User: The target is a DUF4188 domain-containing protein from Variovorax, and the binder is a nanobody.

Target: MINRERLTAKLEGDFVVFLIGMRINQPLKLHKWLPVAAAMPRMLKELQQQPERGLLHAELWFSRTILVLQYWRSMEQLLAYAKDKEAEHLPAWRAFNKAIGTDGSVGIWHETYAVSPGTYENIYVNMPPFGLGGAGALRSVAEANRSAAARLRATKSARADLRLP

Starting nanobody: QWQLVESGGGLVQAGGSLRLSCTASGFTISGAILGWYRQTAGNEREWVAFIFPDGDTDYADSVEGRFTISRDNAKNTVYLQMNSLKPEDTAVYYCAAIPYDAEDWHILPYWGQGTPVTVSS

Predicted structure:
């Protein structure tokens, strides 16, 4: 259900944005790319059921490039999950490694960003809860925060700066 | 229950045109990778074309420039427009769908039953 307001999301503290993608370079080779493509949804389903592992929210696009945008509580939790041999990502890891060692039938990439208070801004208009809005707290955009610069400053924790004497 | 039903096959003269349709029920095609395969007697199915959810397409070398895959999400239907048909295009044509179910986080490929196409010389 879309929200007709102009909204912005704030997530307290540091967090991590993780992007991982797989491109189907040779569509006829289903046996090469389908296992990799299927492993990402299974991993996300497991993490959705285990929020203590640190995944806050994810968005998945399914097309020629399969892209998963992920919001994680911390870098430590992301890396701990990537190393956990008992979690669902191990089958995805095996499929991923098998795909790397093949004839280029899949393209594989990822990007990881550590984010701090005051280093991000966002806006959502006519959107359902989406992206950072699925991980953090959504609020209406105040008149004073209509600019990107103002929204950037607003993600810095003003209350953490206001210590009582 | 999901289903894929092909239609539009038949007999056509070389150089002619034919339009195949494949209608899905039990799932929506808007989030699916859709394709066409074909099979001649005694051979494995060969890939013909794919269309991706973002509209990107791929074709086998043997049909590129002559065949066009398209989708109509409102009718839950994928098409194969086949132009400049040759006798070697004679085959049973199969529709394929690889839908993504965001609610269940699931990918499950499906096949249709096939529609025969005969191109006479």
């Amino acid at each position: 259900m879309i929200n007709r307001e102009r909204l912005t999301a704030k997530l307290e503290g540091d967090f991590v944005v993780f992007l991982i993608g797989m491109r189907i370079n040779q569509p006829l080779k289903l046996h090469k790319w389908l296992p990799v493509a299927a492993a990402m949804p299974r991993m996300l389903k497991e993490l959705q059921q285990q929020p203590e592992r640190g995944l806050l929210h994810a968005e998945l696009w399914f097309s020629r490039t399969i892209l998963v945008l992920q919001y994680w509580r911390s870098m430590e939790q992301l890396l701990a999950y990537a190393k956990d041999k008992e979690a669902e990502h191990l089958p995805a890891w095996r499929a991923f490694n098998k795909a790397i060692g093949t004839d280029g039938s899949v393209g594989i990439w990822h990007e990881t960003y550590a984010v701090s208070p005051g280093t991000y801004e966002n806006i959502y208009v006519n959107m359902p809860p989406f992206g950072l809005g699925g991980a953090g707290a959504l609020r209406s955009v105040a008149e004073a925060n209509r600019s990107a610069a103002a929204r950037l400053r607003a993600t810095k924790s003003a209350r953490a700066d206001l210590r009582l004497p | 229950q999901w289903q894929l039903v092909e239609s539009g096959g038949g007999l056509v003269q070389a150089g002619g045109s034919l339009r195949l349709s494949c209608t899905a029920s039990g799932f929506t095609i808007s989030g699916a990778i859709l394709g066409w395969y074909r099979q001649t007697a005694g051979n494995e199915r060969e890939w013909v074309a794919f269309i991706f959810p973002d509209g990107d397409t791929d074709y086998a070398d043997s049909v590129e420039g002559r065949f066009t895959i398209s989708r109509d999400n409102a009718k839950n239907t994928v098409y194969l427009q086949m132009n400049s048909l040759k006798p070697e295009d004679t085959a049973v044509y199969y529709c394929a769908a690889i839908p993504y179910d965001a609610e269940d986080w699931h990918i499950l490929p499906y096949w249709g039953q096939g529609t025969p196409v005969t191109v006479s010389s």

Where do they meet?

Reply: The target offers a hydrophobic surface, including P27, W33, P41 and F62, alongside basic R42, K45 and R64. All structures and outcomes here are computed, not measured. Numbering is sequential along each chain, without an antibody scheme. Swaps are always in the nanobody, and each round is compared with the parent, the best design so far.

User: In CDR3, Y100 touches target P41, L60 and F62, while W105 touches P41, L44 and K45. Does Y100F/W105L gain or lose affinity?

Reply: Neither; predicted affinity is conserved, so the parent stays. Both replacements keep those partners, suggesting that the hydroxyl and the large indole are dispensable.

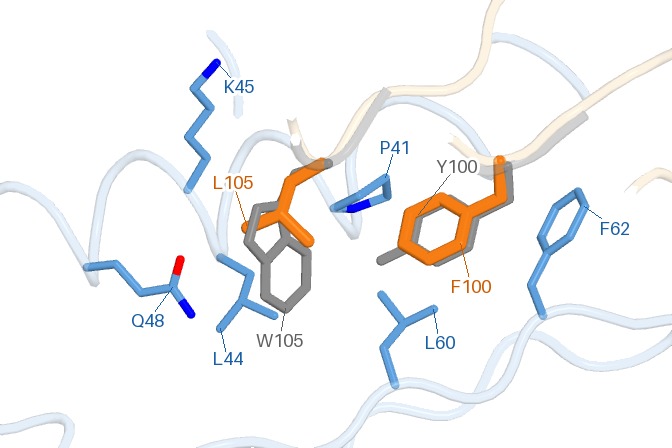
Y100F/W105L near target P41, K45 and F62, with old side chains gray, new ones orange and target residues blue. Dashes in these pictures mark polar contacts in a single prediction; a bond that most other predictions lack is treated as absent in the text.

User: D54 in CDR2 hydrogen-bonds to target S63, and W105 lies against the P41 helix. How would D54E/W105M compare?

Reply: Predicted affinity is lower. No reliable pose emerges, so contacts cannot explain the loss.

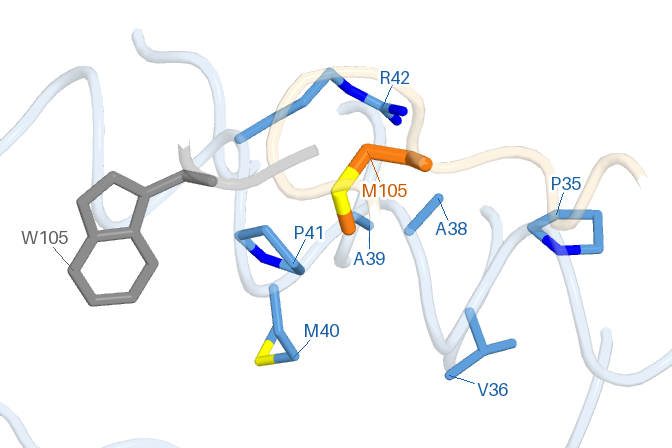
W105M overlaid on the parent's pose, near target A38, P41 and R42.

User: F52 in CDR2 rests against target R64. Changing it along with W105, does F52D/W105H reduce the hold?

Reply: Yes, the predicted hold is greatly reduced. The pose is uncertain; losing aromatic packing against arginine may matter, but neither swap is isolated.

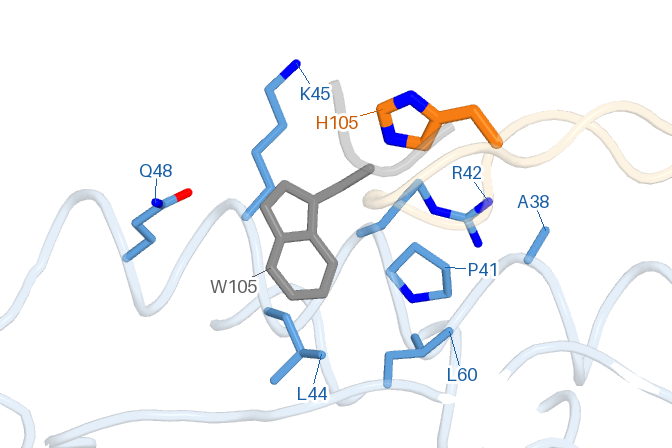
W105H overlaid on the parent's pose, near target P41, K45 and Q48.

User: P99 in CDR3 has no consistent target contact. Is complex formation favoured or disfavoured by P99R?

Reply: Favoured in the prediction, making this the parent. R99 only grazes target F62, while binder I107 gains target A38 and binder D54 loses a hydrogen bond to target S63. The contacts offer no clear explanation; replacing proline may let the loop settle differently.

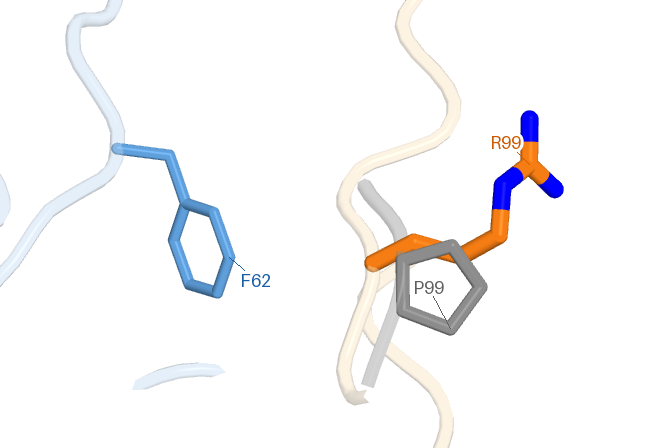
P99R beside target F62.

User: P53 in CDR2 touches target S63, and Y100 covers target P41, L60 and F62. Would P53R/Y100D hurt binding?

Reply: Yes, it is predicted to hurt badly. The pose is unresolved, though a carboxylate probably suits that hydrophobic patch poorly, and arginine could disturb CDR2.

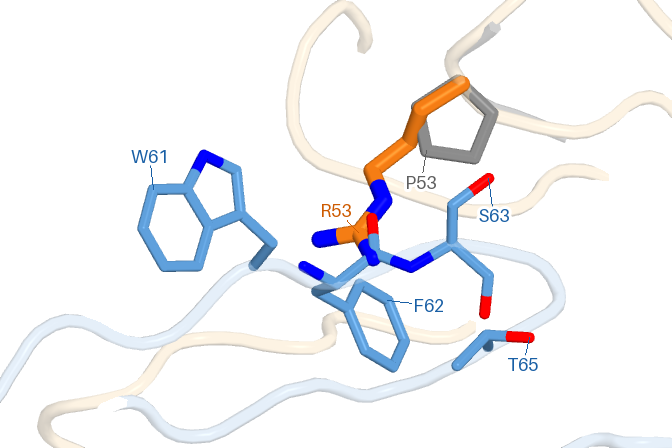
P53R overlaid on the parent's pose, near target F62 and S63.

User: D58 in CDR2 touches target P27 and salt-bridges R64; I98 in CDR3 meets target W33. Does D58W/I98M gain or lose affinity?

Reply: It loses much of its predicted affinity. There is no dependable pose, but trading a charge pair for a bulky ring is a plausible cost.

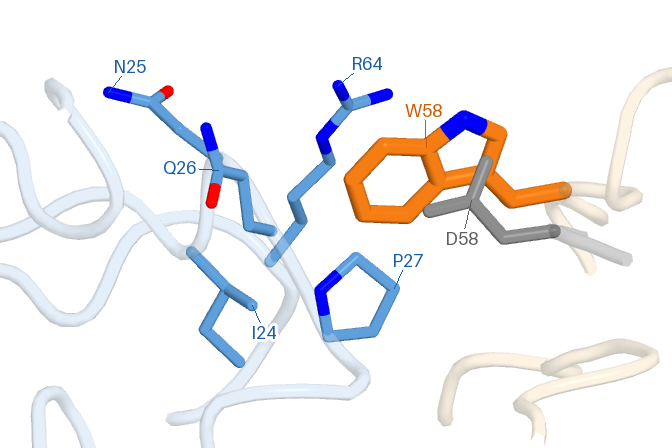
D58W near target P27 and R64.

User: F52 and P53 contact target R64 and S63, respectively. How would a version with F52E/P53A compare?

Reply: Its computed affinity is far lower, and its placement is uncertain. Both variants with an acid at 52 fare badly, hinting that the ring matters more there than another negative charge.

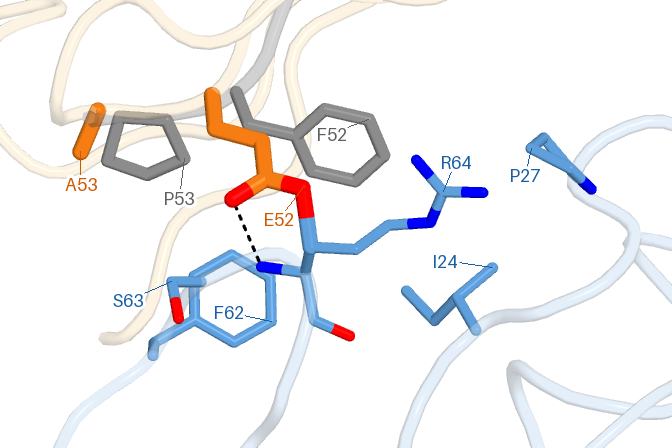
F52E/P53A near target P27, S63 and R64.

User: D58 pairs with target R64, and I107 in CDR3 touches target A37, A38, P41 and F62. Does D58M/I107L weaken the hold?

Reply: Yes, the modelled hold weakens. M58 touches target P27 and R64 without a salt bridge, while L107 exchanges target P41 for L34. Either change could contribute.

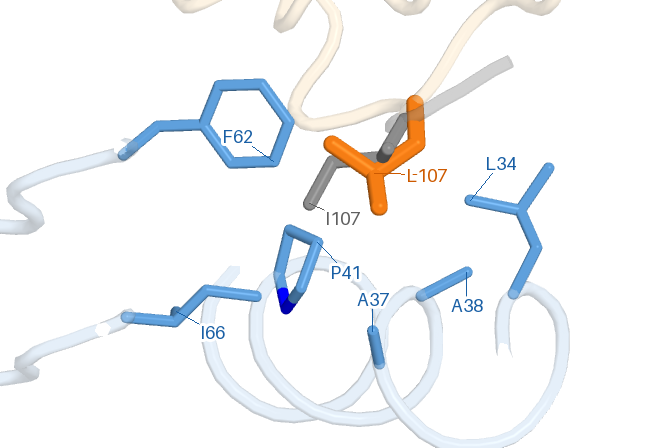
I107L near target L34, A38, P41 and F62.

User: G31 in CDR1 just brushes target F62. Does G31K favour complex formation?

Reply: Predicted formation is essentially unaffected, and the parent stays. Lysine also only brushes F62, so this position seems peripheral.

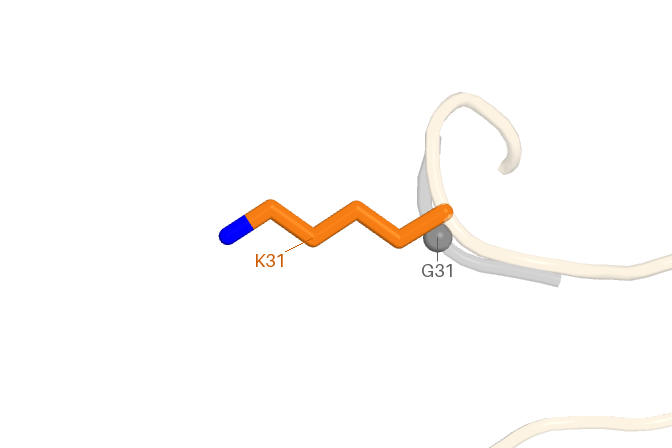
G31K, with no target residue close enough to draw.

User: In CDR2, F50 lies against target P27 and W33, and D56 salt-bridges target R64. Would F50H/D56I hurt?

Reply: Yes, predicted binding suffers greatly. H50 keeps only P27, and I56 has no lasting contact. Losing both hydrophobic packing and a charge pair probably explains it.

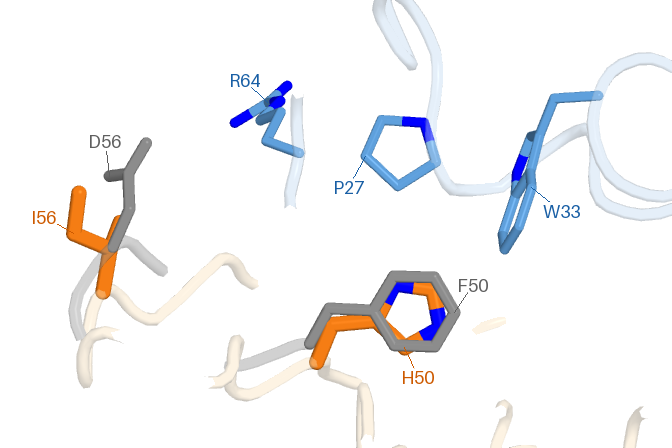
F50H/D56I near target P27, W33 and R64.

User: D54 now only grazes target S63, while I98 meets target W33. Does D54H/I98M gain or lose affinity?

Reply: Predicted affinity falls sharply, with no trustworthy pose to explain why. I98M appears in two large losses, but never alone.

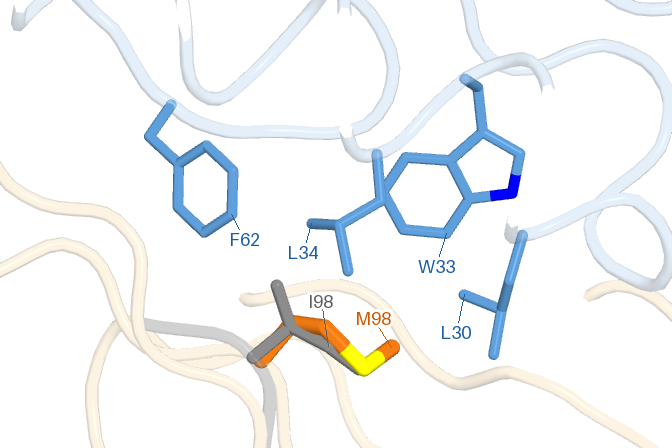
I98M near target L30, W33 and L34.

User: I33 in CDR1 contacts target F62. How would I33L alone compare?

Reply: Expected affinity is comparable, so the parent stays. L33 adds target W33, while binder I107 loses target A38; such small shifts may balance out.

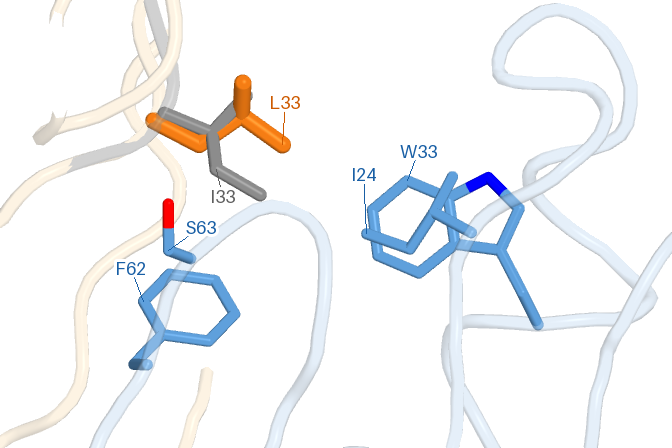
I33L near target W33 and F62.

User: R99 skims target F62, and Y100 sits on target P41, L60 and F62. Does R99K/Y100E reduce the hold?

Reply: Yes, the predicted hold is far weaker. The pose is unreliable, but as with Y100D, an acid facing hydrophobic residues is a likely burden.

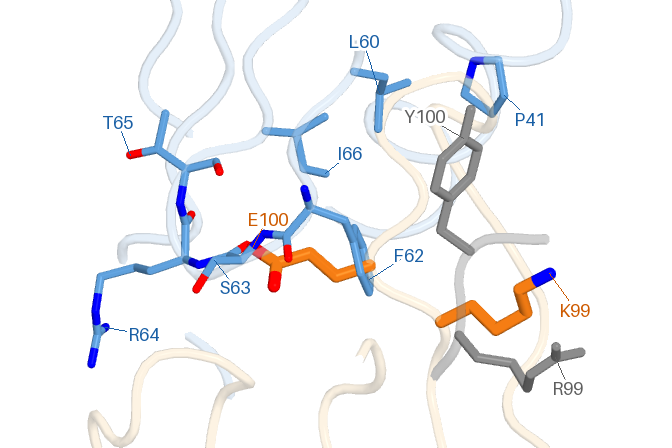
R99K/Y100E overlaid on the parent's pose, near target P41, L60 and F62.

User: D54 lightly touches target S63, and I107 spans target A37, A38, P41 and F62. Is complex formation favoured by D54N/I107V?

Reply: It is computed to be disfavoured. N54 hydrogen-bonds to S63, but V107 loses A37 and P41. The lost packing may outweigh the new bond.

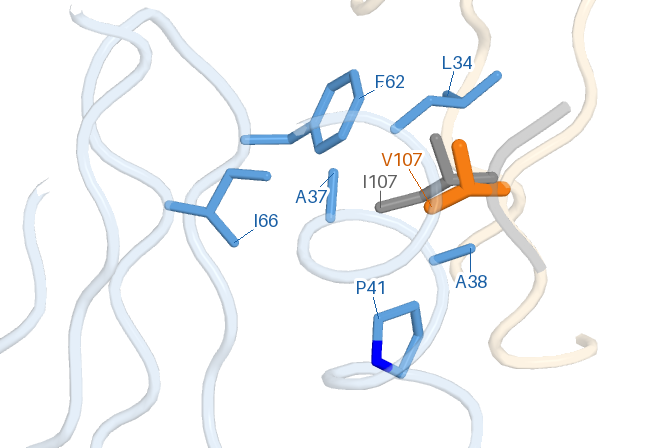
I107V near target A37, A38, P41 and F62.

User: G31 grazes target F62, and I98 rests on target W33. Would G31R/I98L hurt?

Reply: Yes, it is predicted to hurt. R31 remains peripheral, and L98 adds target L34 and F62, so the contacts do not explain the decline.

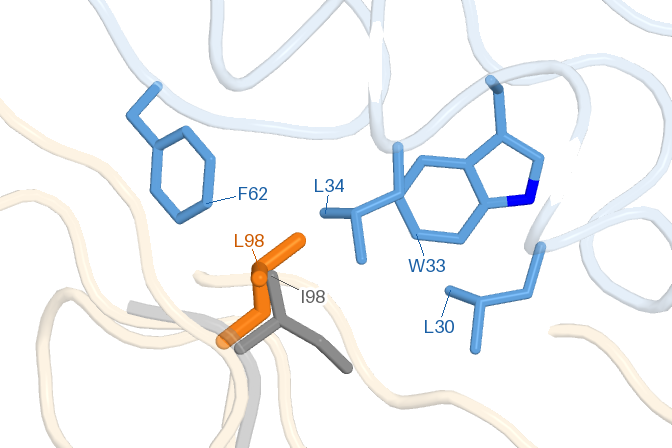
I98L near target W33, L34 and F62.

User: R99 brushes target F62, while I107 contacts both F62 and the target's A37 helix. Does R99F/I107W gain or lose affinity?

Reply: It loses heavily in the prediction. No pose is dependable, but tryptophan may be too large for the space isoleucine fills.

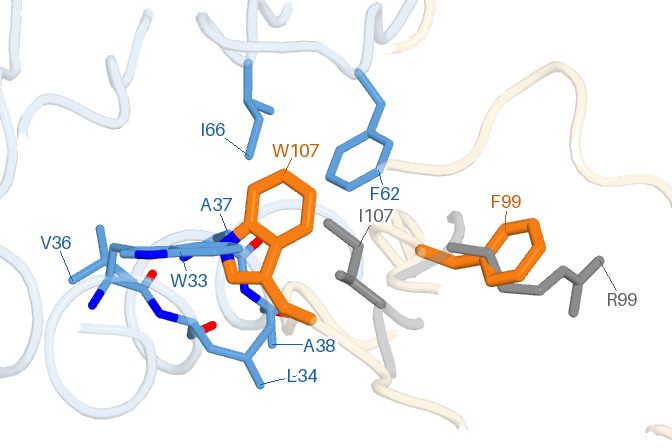
R99F/I107W overlaid on the parent's pose, near target W33, A37 and F62.

User: W105 now touches target P41, L44, K45 and Q48, hydrogen-bonding to Q48; its neighbour H106 grazes P41. How would W105M/H106E compare?

Reply: Predicted affinity is higher, and this becomes the parent. M105 keeps the packing without the hydrogen bond, E106 salt-bridges target R42, and binder D104 gains a backbone hydrogen bond with target K45. Better charge matching may help, though neither swap is tested alone.

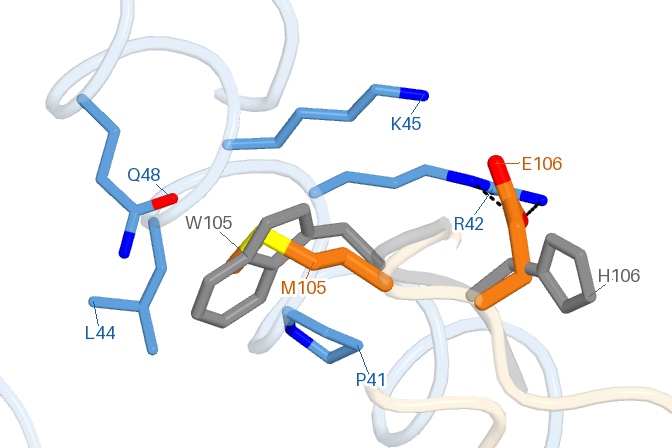
W105M/H106E near target R42, K45 and Q48.

User: D56 salt-bridges target R64, and M105 lies along target P41, L44, K45 and Q48. Does D56E/M105H reduce the hold?

Reply: No, the predicted hold becomes firmer, and both swaps carry forward. E56 keeps the bridge and adds packing against R64, while H105 retains its partners and hydrogen-bonds to Q48. These gains may outweigh losing the E106 bridge to target R42 and the D104 bond to target K45.

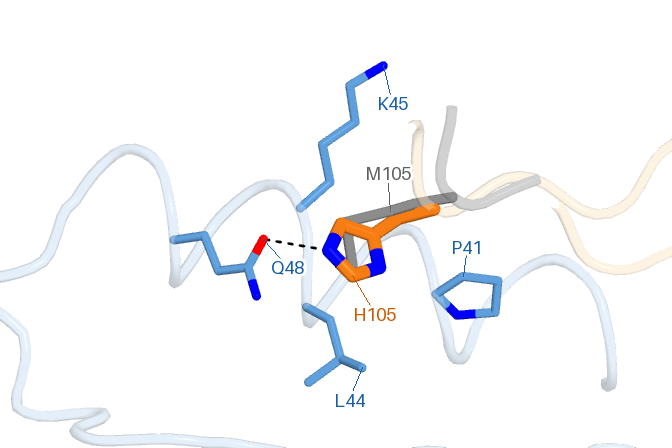
M105H near target P41, L44, K45 and Q48.

User: Which design ranks best overall?

Reply: The one carrying D56E/P99R/W105H/H106E, which ranks far above the start and has a confidently predicted interface.

Its sequence: QWQLVESGGGLVQAGGSLRLSCTASGFTISGAILGWYRQTAGNEREWVAFIFPDGETDYADSVEGRFTISRDNAKNTVYLQMNSLKPEDTAVYYCAAIRYDAEDHEILPYWGQGTPVTVSS

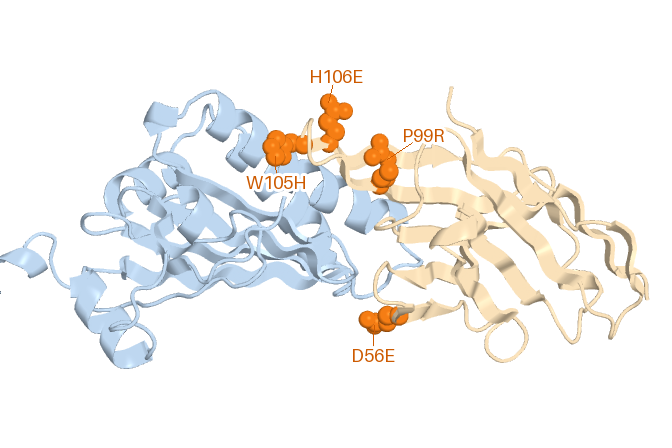
The whole final complex, target pale blue and binder pale orange, with side chains that differ from the start as orange spheres.

User: What does this target want from a binder?

Reply: The predictions favour a hydrophobic centre with acidic edges. Binder aromatics W47, F50 and F52 cover the region around target P27 and L28, and binder I33 and I98 meet target W33, with leucine also tolerated at 33. An aromatic at binder 100 and isoleucine at 107 cover target P41 and F62.

At the edges, binder E56 and D58 pair with target R64, and binder E106 reaches target R42 or, in the best design, K45. Binder 105 accepts several side chains that pack along the helix, with histidine also bonding to target Q48. Arginine is favoured over proline at binder 99 despite little contact.

The predictions disfavour variants with acids at binder 52 or 100, hydrophobic replacements at 56 or 58, or substitutes for F50, I98 or I107. Those warnings all come from paired swaps, so each position's share remains uncertain.